A minibinder against a Family 453 protein from Thermoproteaceae

The starting design is a minibinder of 78 residues that lays three helices against a mostly helical face of its target, a Family 453 protein from Thermoproteaceae. The target sequence may be just one domain of that protein.

Target: MCVTKELLLRFYAEVNFSWRVMAHYRILATYGKPLDYYITEEPWRLYEVLEKAMGRHNAELMLRILSDWLSKNGCATTPEELKKILSNKNYWK

Starting design: SEEELIEKLVEKALKQAIETGLKNIKDTYDDGVKEGLSDEDIKEKVQEAINNLIDNLGTILDVAEKDPDLFIWLYKIQ

The predicted pose of the binder on its target:
């Protein structure tokens, strides 16, 4: 699996300003922890956290954006595969 | 001034959100047609995408108003 915590942190730093503002604020408001906490500590919950904090529509859109970014950064991944990876602890150690 | 910086960053964030949201609305429509959804189902999905964009713009404005230090910090971390 080429999806790593390091790539997800790079994505967070490189995603456009508007998405970073919206995601950070809503996740912090919903869970009391920032998005990068979930990337580093609980990446298998990341889809759940995005969906609960931002709504299903934003969560699905973020999967598409992240999938495109990962594919351009050496990790070809579909949104469907990414959803599974970010929802299942078995992909992570 | 800090006020001028905030105004510039709000404009940047809103433009990015609008650009992404409009593309998503178009993609939602095009995907519905490609999948053979009824006109009514397409309309519903497009309306949800529009509502989502409006909500996202509101969130950006709220952060800039209520926590401008956080707003600036989020710009600078890249």
């Amino acid at each position: 699996m080429c999806v790593t915590k390091e790539l997800l942190l790079r994505f967070y730093a490189e995603v456009n300003f508007s998405w970073r503002v919206m995601a950070h604020y809503r996740i912090l408001a919903t869970y009391g922890k920032p998005l990068d906490y979930y990337i580093t500590e609980e990446p298998w919950r990341l889809y759940e956290v995005l969906e609960k904090a931002m709504g299903r529509h934003n969560a699905e859109l973020m999967l598409r954006i992240l999938s495109d970014w990962l594919s351009k950064n050496g990790c070809a991944t579909t949104p469907e595969e990414l959803k599974k990876i970010l929802s299942n602890k078995n992909y992570w150690k | 001034s800090e006020e001028e910086l905030i105004e510039k960053l709000v404009e940047k964030a809103l433009k990015q959100a609008i650009e992404t949201g409009l593309k998503n609305i178009k993609d939602t429509y095009d995907d519905g047609v490609k999948e053979g959804l009824s006109d009514e189902d397409i309309k519903e999905k497009v309306q949800e995408a529009i509502n989502n964009l409006i909500d996202n713009l509101g969130t950006i404005l709220d952060v800039a108003e209520k926590d401008p230090d956080l707003f600036i910090w989020l710009y600078k971390i890249q």

The binder's first helix runs past target Asn16, Phe17, Ser18 and Trp19, then reaches His57, Leu61 and Arg64. Its second helix stretches from target His57 and Asn58 across Met22 to Tyr25 and Arg26. Its third covers target Tyr12, Arg20, Val21 and His24, and also closes around Phe17. All structures here are predicted, and every change in binding is a computational model's judgment of them, not a measurement.

Step 1. Problem: What happens if the binder's first helix takes two mutations, leucine 9 to methionine and alanine 13 to tyrosine? Solution: The pair is predicted to be strongly deleterious. In the starting design, both binder residues touch target Phe17, and Ala13 also meets target Ser18. The variant cannot be placed reliably on the target, so its contacts are unknown. A tyrosine ring may not fit where a methyl group sits, though the methionine could share the blame.

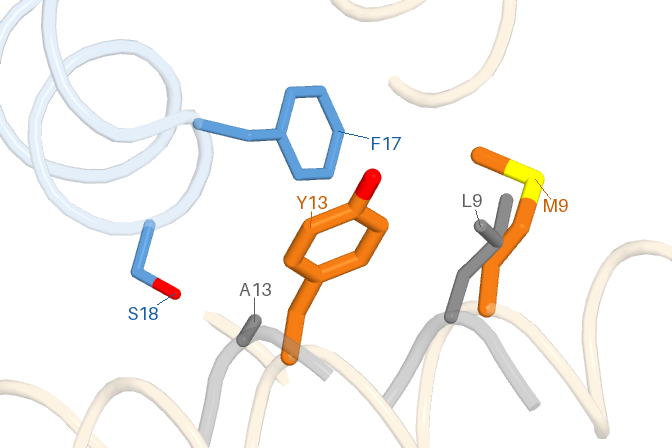
Leucine 9 to methionine and alanine 13 to tyrosine beside target Phe17 and Ser18, with old side chains gray, new ones orange and target residues blue. These views use one predicted model apiece and draw its polar contacts as dashes; the text goes by what most predictions agree on, which may be fewer bonds.

Step 2. Problem: How does leucine 70 to tryptophan, in the binder's third helix, fare? Solution: The calculation disfavors it, and the starting design stands. Either side chain rests against target His24, so the larger ring finds no new partner. Its bulk may be awkward here, but the contacts alone do not explain the loss.

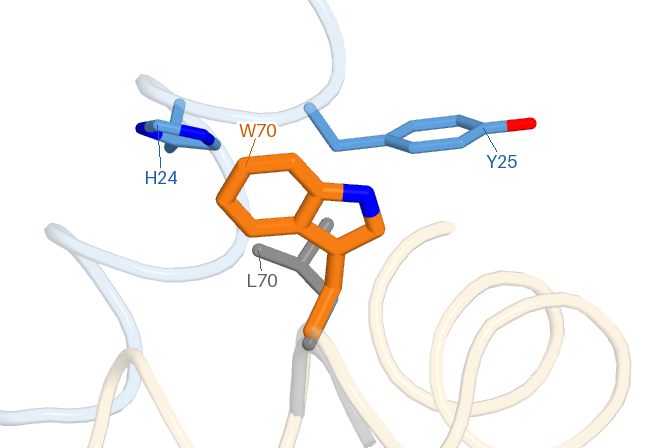
Leucine 70 to tryptophan, with target His24 and Tyr25.

Step 3. Problem: What about alanine 13 to leucine together with asparagine 52 to glycine? Solution: This variant is strongly disfavored by the calculation and is set aside. No trustworthy bound arrangement emerges. Leucine may crowd target Phe17 and Ser18, while glycine removes a side chain that lies against target His57 and hydrogen-bonds to Asn58. Glycine also tends to destabilize helices, so either mutation could be responsible.

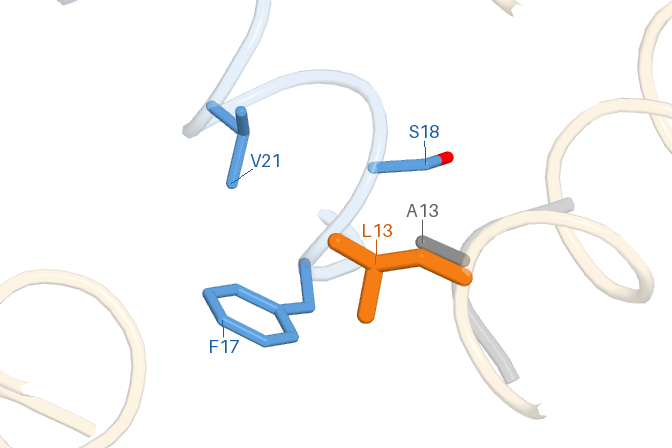
Alanine 13 to leucine, with target Phe17, Ser18 and Val21.

Step 4. Problem: Near the binder's end, what does isoleucine 77 to threonine do? Solution: It is predicted to be neutral and is not kept. Isoleucine leans on target Tyr12 and Arg20, whereas the smaller, more polar threonine only grazes Arg20. Elsewhere, binder Asp27 loses its salt bridge to target Arg64. These contacts apparently count for little in this setting.

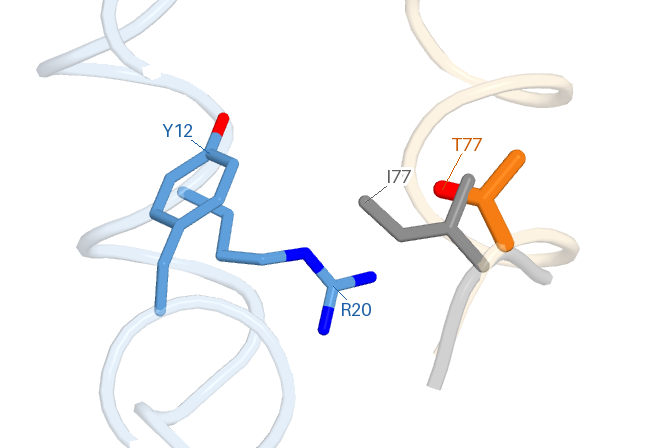
Isoleucine 77 to threonine, with target Tyr12 and Arg20.

Step 5. Problem: What follows from glutamine 16 to glutamate plus aspartate 67 to alanine? Solution: The pair is predicted to be beneficial and gives the best design so far. Like the glutamine, binder Glu16 sits against target Asn16 and hydrogen-bonds to the backbone of Phe17 and Ser18. Those residues begin a target helix, where exposed backbone NH groups generally welcome a negative charge. Binder Lys12 also gains contact with target Phe17. Binder position 67, in a loop, has no lasting contact in either form, yet its contribution cannot be excluded.

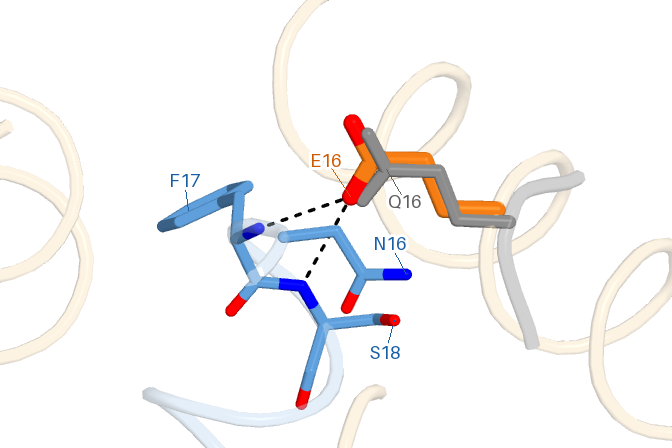
Glutamine 16 to glutamate, with target Asn16, Phe17 and Ser18.

Step 6. Problem: How does the binder respond to glutamate 48 to tyrosine and phenylalanine 71 to isoleucine? Solution: The calculation is indifferent, and neither is retained. Tyr48 settles against target His57, where the glutamate only brushes Arg56. Ile71 keeps the phenylalanine's contact with target Phe17 but no longer reaches Val21. Gains and losses, including several elsewhere in the interface, may cancel.

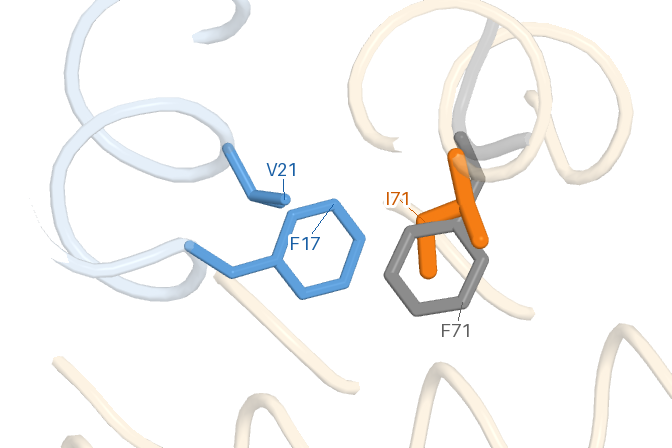
Phenylalanine 71 to isoleucine, with target Phe17 and Val21.

Step 7. Problem: In the binder's second helix, what is the effect of valine 63 to alanine? Solution: The mutation is favored by the calculation and is carried forward. Valine touches target Val21 and Tyr25, and alanine only Tyr25. However, binder Asp62 now lies against that tyrosine and hydrogen-bonds to it, while binder Asp55 and Asn56 lose hydrogen bonds to target Arg26. The smaller side chain may let the helix seat better against Tyr25, and alanine also suits a helix better than valine does.

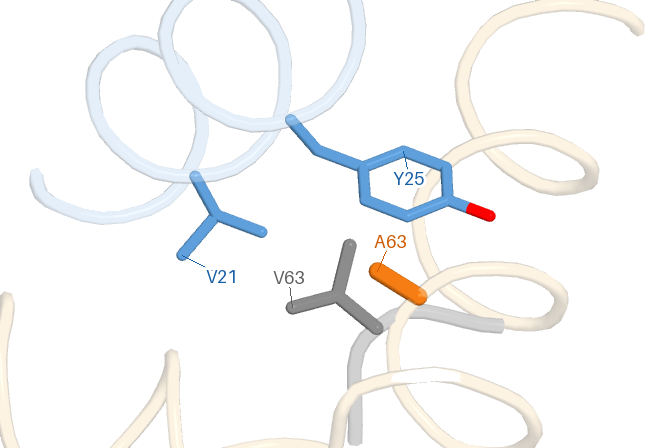
Valine 63 to alanine, with target Val21 and Tyr25.

Step 8. Problem: What comes of alanine 49 to leucine combined with isoleucine 77 to methionine? Solution: Predicted to be beneficial, both join the best design so far. Leu49 rests against target His57, which the alanine hardly reaches. Binder Glu48 also gains a hydrogen bond to that histidine as binder Asn24 loses its own. Met77 keeps the contact with target Tyr12 and extends to the target's Ala13. Longer nonpolar side chains plausibly fill space at both sites, but the credit cannot be divided.

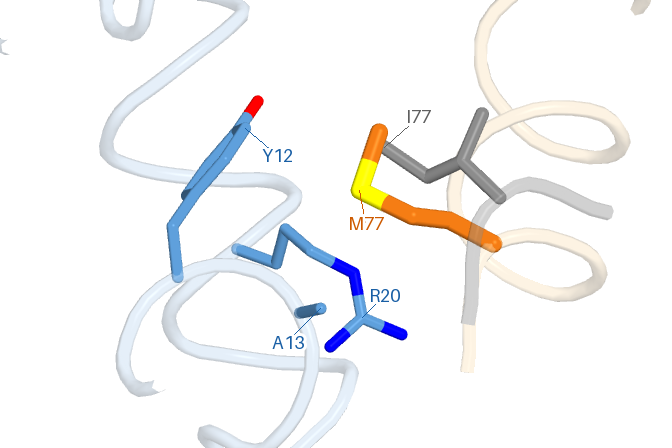
Isoleucine 77 to methionine, with target Tyr12, Ala13 and Arg20.

Step 9. Problem: Where do asparagine 56 to isoleucine and leucine 74 to isoleucine lead? Solution: The calculation strongly disfavors them, and both are dropped. Ile56 still touches target Met22 but cannot make the asparagine's hydrogen bond to Asn58. Ile74 keeps target Val21 and His24 and adds nonpolar contact with Phe17 and Arg20, yet its backbone hydrogen bond to Arg20 disappears. The lost hydrogen bonds may outweigh the gains, even with a new salt bridge from binder Asp55 to target Arg26.

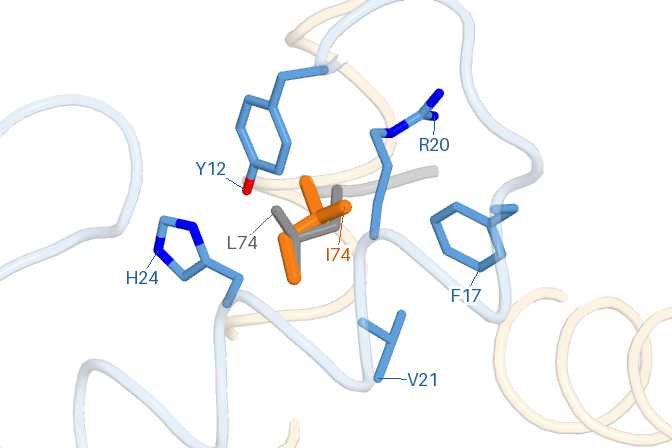
Leucine 74 to isoleucine, with target Tyr12, Phe17, Arg20, Val21 and His24.

Step 10. Problem: What does isoleucine 60 to tryptophan do in the middle of the interface? Solution: It is predicted to be highly deleterious, so isoleucine stays. Ile60 touches target Met22, while tryptophan also meets Ser18 and Val21 and hydrogen-bonds to the Ser18 backbone. Farther along the helix, binder Glu48 loses its hold on target His57. The large ring may shift the whole helix, so more local contact need not mean a better fit.

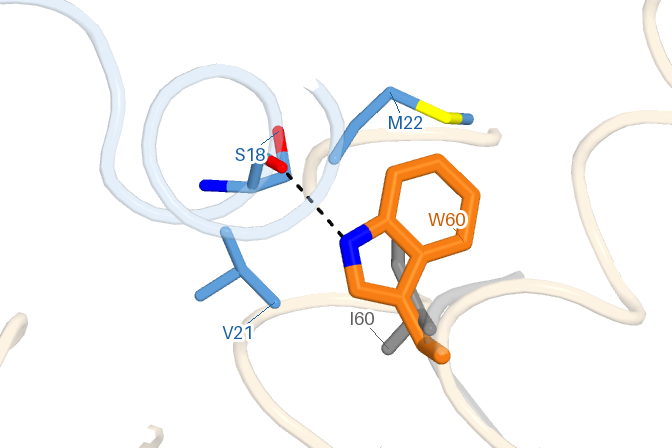
Isoleucine 60 to tryptophan, with target Ser18, Val21 and Met22.

Step 11. Problem: What results from glutamate 16 to glutamine alongside asparagine 24 to aspartate? Solution: The combination is disfavored by the calculation and is discarded. Gln16 makes the same contacts as glutamate, without the charge. Asp24 trades the asparagine's contacts with target Leu61 and Arg64 for a hydrogen bond to His57. Binder Glu48 lets go of that histidine, and binder Lys12 leaves target Phe17. Either the missing charge or this rearrangement could account for the decline.

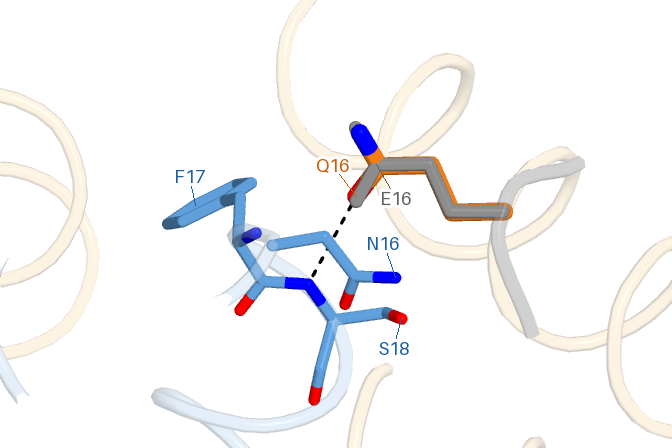
Glutamate 16 to glutamine, with target Asn16, Phe17 and Ser18.

Step 12. Problem: How do lysine 66 to glutamate and leucine 74 to lysine fare together? Solution: The predicted effect is neutral, and the best design so far is unchanged. Glu66 hydrogen-bonds to target Tyr25, which the lysine only skims, but binder Asp62 loses its bond to the same residue. Lys74 preserves the leucine's contacts, including the backbone hydrogen bond to target Arg20, while reaching Phe17 and hydrogen-bonding to Tyr12 and His24. Its long hydrocarbon stem may stand in for leucine, with the new bonds offsetting the cost of partly burying a charge.

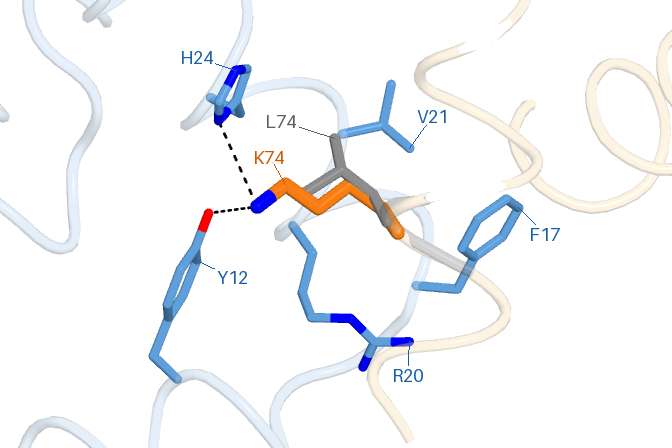
Leucine 74 to lysine, with target Tyr12, Phe17, Arg20, Val21 and His24.

Step 13. Problem: What if the first helix takes lysine 12 to asparagine and glutamate 16 to glutamine? Solution: These mutations are predicted to be deleterious and are not adopted. Lys12 lies against target Phe17, but the shorter asparagine finds no stable partner. Gln16 again keeps the hydrogen bonds to the target backbone. Both variants that restore this glutamine rank lower, which suggests that the charge matters, although it never changes alone.

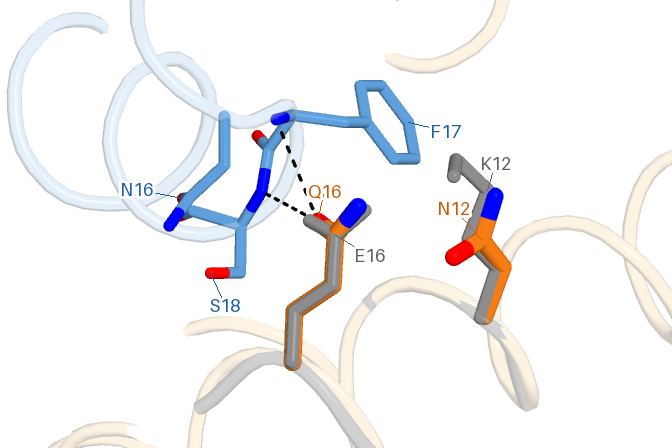
Lysine 12 to asparagine and glutamate 16 to glutamine, with target Asn16, Phe17 and Ser18.

Step 14. Problem: What is the consequence of asparagine 52 to threonine? Solution: The calculation finds little difference, and asparagine remains. Threonine maintains contact with target His57 but gives up the hydrogen bond to Asn58, and binder Gln78 loses some contact with target Arg20. The hydrogen bond from position 52 therefore seems dispensable, and its loss is unlikely to explain step 3.

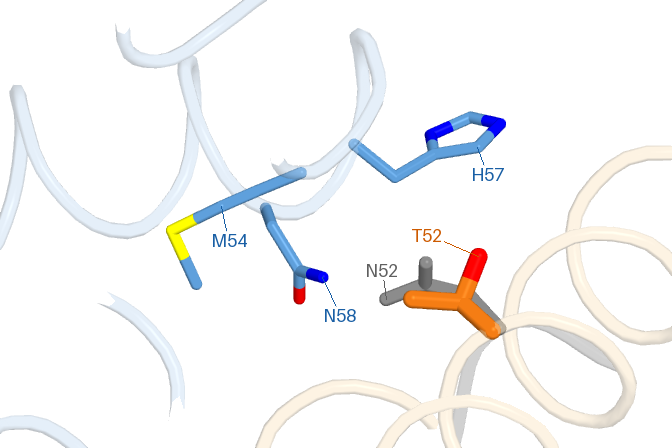
Asparagine 52 to threonine, with target Met54, His57 and Asn58.

Step 15. Problem: And leucine 49 to isoleucine? Solution: This exchange is predicted to be neutral, so leucine is kept. Both side chains lie against target His57, and the other contacts hold. The site appears to accept a nonpolar group of this size with either branching pattern.

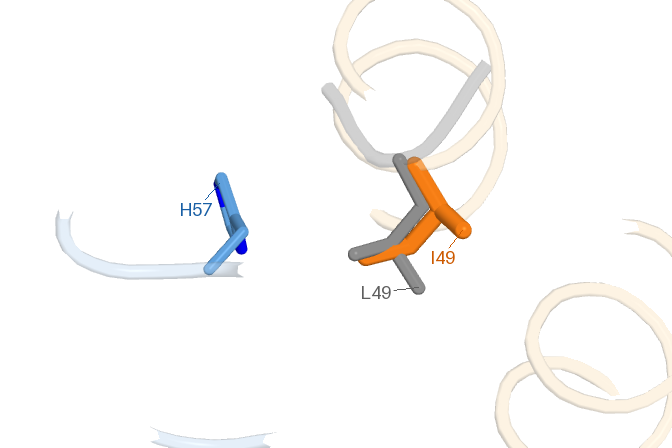
Leucine 49 to isoleucine, with target His57.

Step 16. Problem: What do alanine 13 to leucine and tyrosine 75 to glutamate bring? Solution: They are strongly disfavored by the calculation, and neither is kept. Leu13 reaches target Val21 in addition to the alanine's partners, Phe17 and Ser18. Glu75 still touches target Phe17, but offers that ring a charged neighbor in place of an aromatic one. Binder Lys12 and Phe71 both lose contact with it. Crowding, the new charge or both may disrupt the pocket around Phe17.

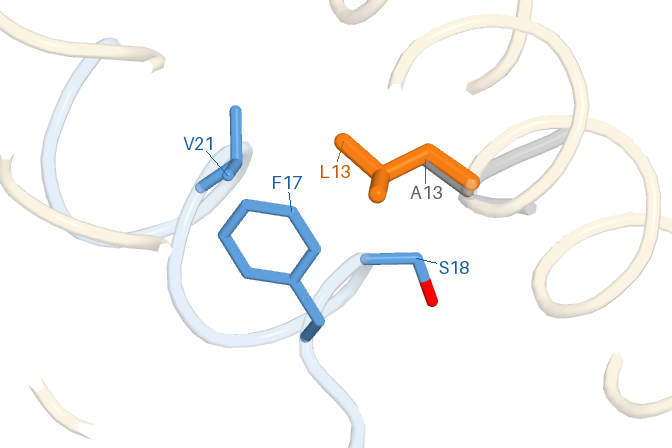
Alanine 13 to leucine, with target Phe17, Ser18 and Val21.

The best design overall is that of step 8, which the calculation strongly favors over the start. It carries glutamine 16 to glutamate, alanine 49 to leucine, valine 63 to alanine, aspartate 67 to alanine and isoleucine 77 to methionine.

Final design: SEEELIEKLVEKALKEAIETGLKNIKDTYDDGVKEGLSDEDIKEKVQELINNLIDNLGTILDAAEKAPDLFIWLYKMQ

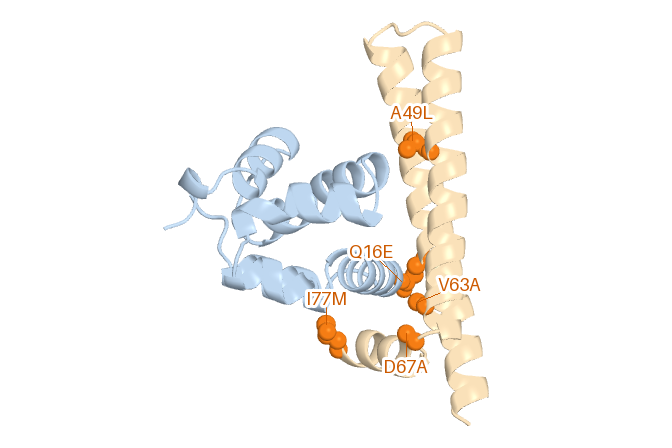
The final complex, with the target pale blue, the binder pale orange and the side chains that differ from the start as orange spheres.

What, then, does this target want? The predictions favor a largely nonpolar pocket around target Phe17, formed by binder Leu9, Ala13, Phe71, Tyr75 and the stem of Lys12. Binder position 13 is best kept small, since every variant that enlarges it ranks far lower, though always with a second mutation. Beside this pocket, the favored designs place binder Glu16 against the start of the target helix.

Along the second helix, the predictions favor a small Ala63 against target Tyr25 and a medium-sized Ile60 against target Met22. Leucine or isoleucine at position 49 serves against target His57, and the favored designs retain the hydrogen bond from binder Asn56 to target Asn58. On the third helix, they keep Leu70 against target His24, the backbone hydrogen bond from position 74 to target Arg20, and, in the best of them, Met77 beside target Tyr12 and Ala13.

The predictions argue against tryptophan at binder positions 60 and 70 and, less certainly, against glutamate at 75 or isoleucine at 56 and 74. They favor side chains sized to their sites over those that simply touch more of the target.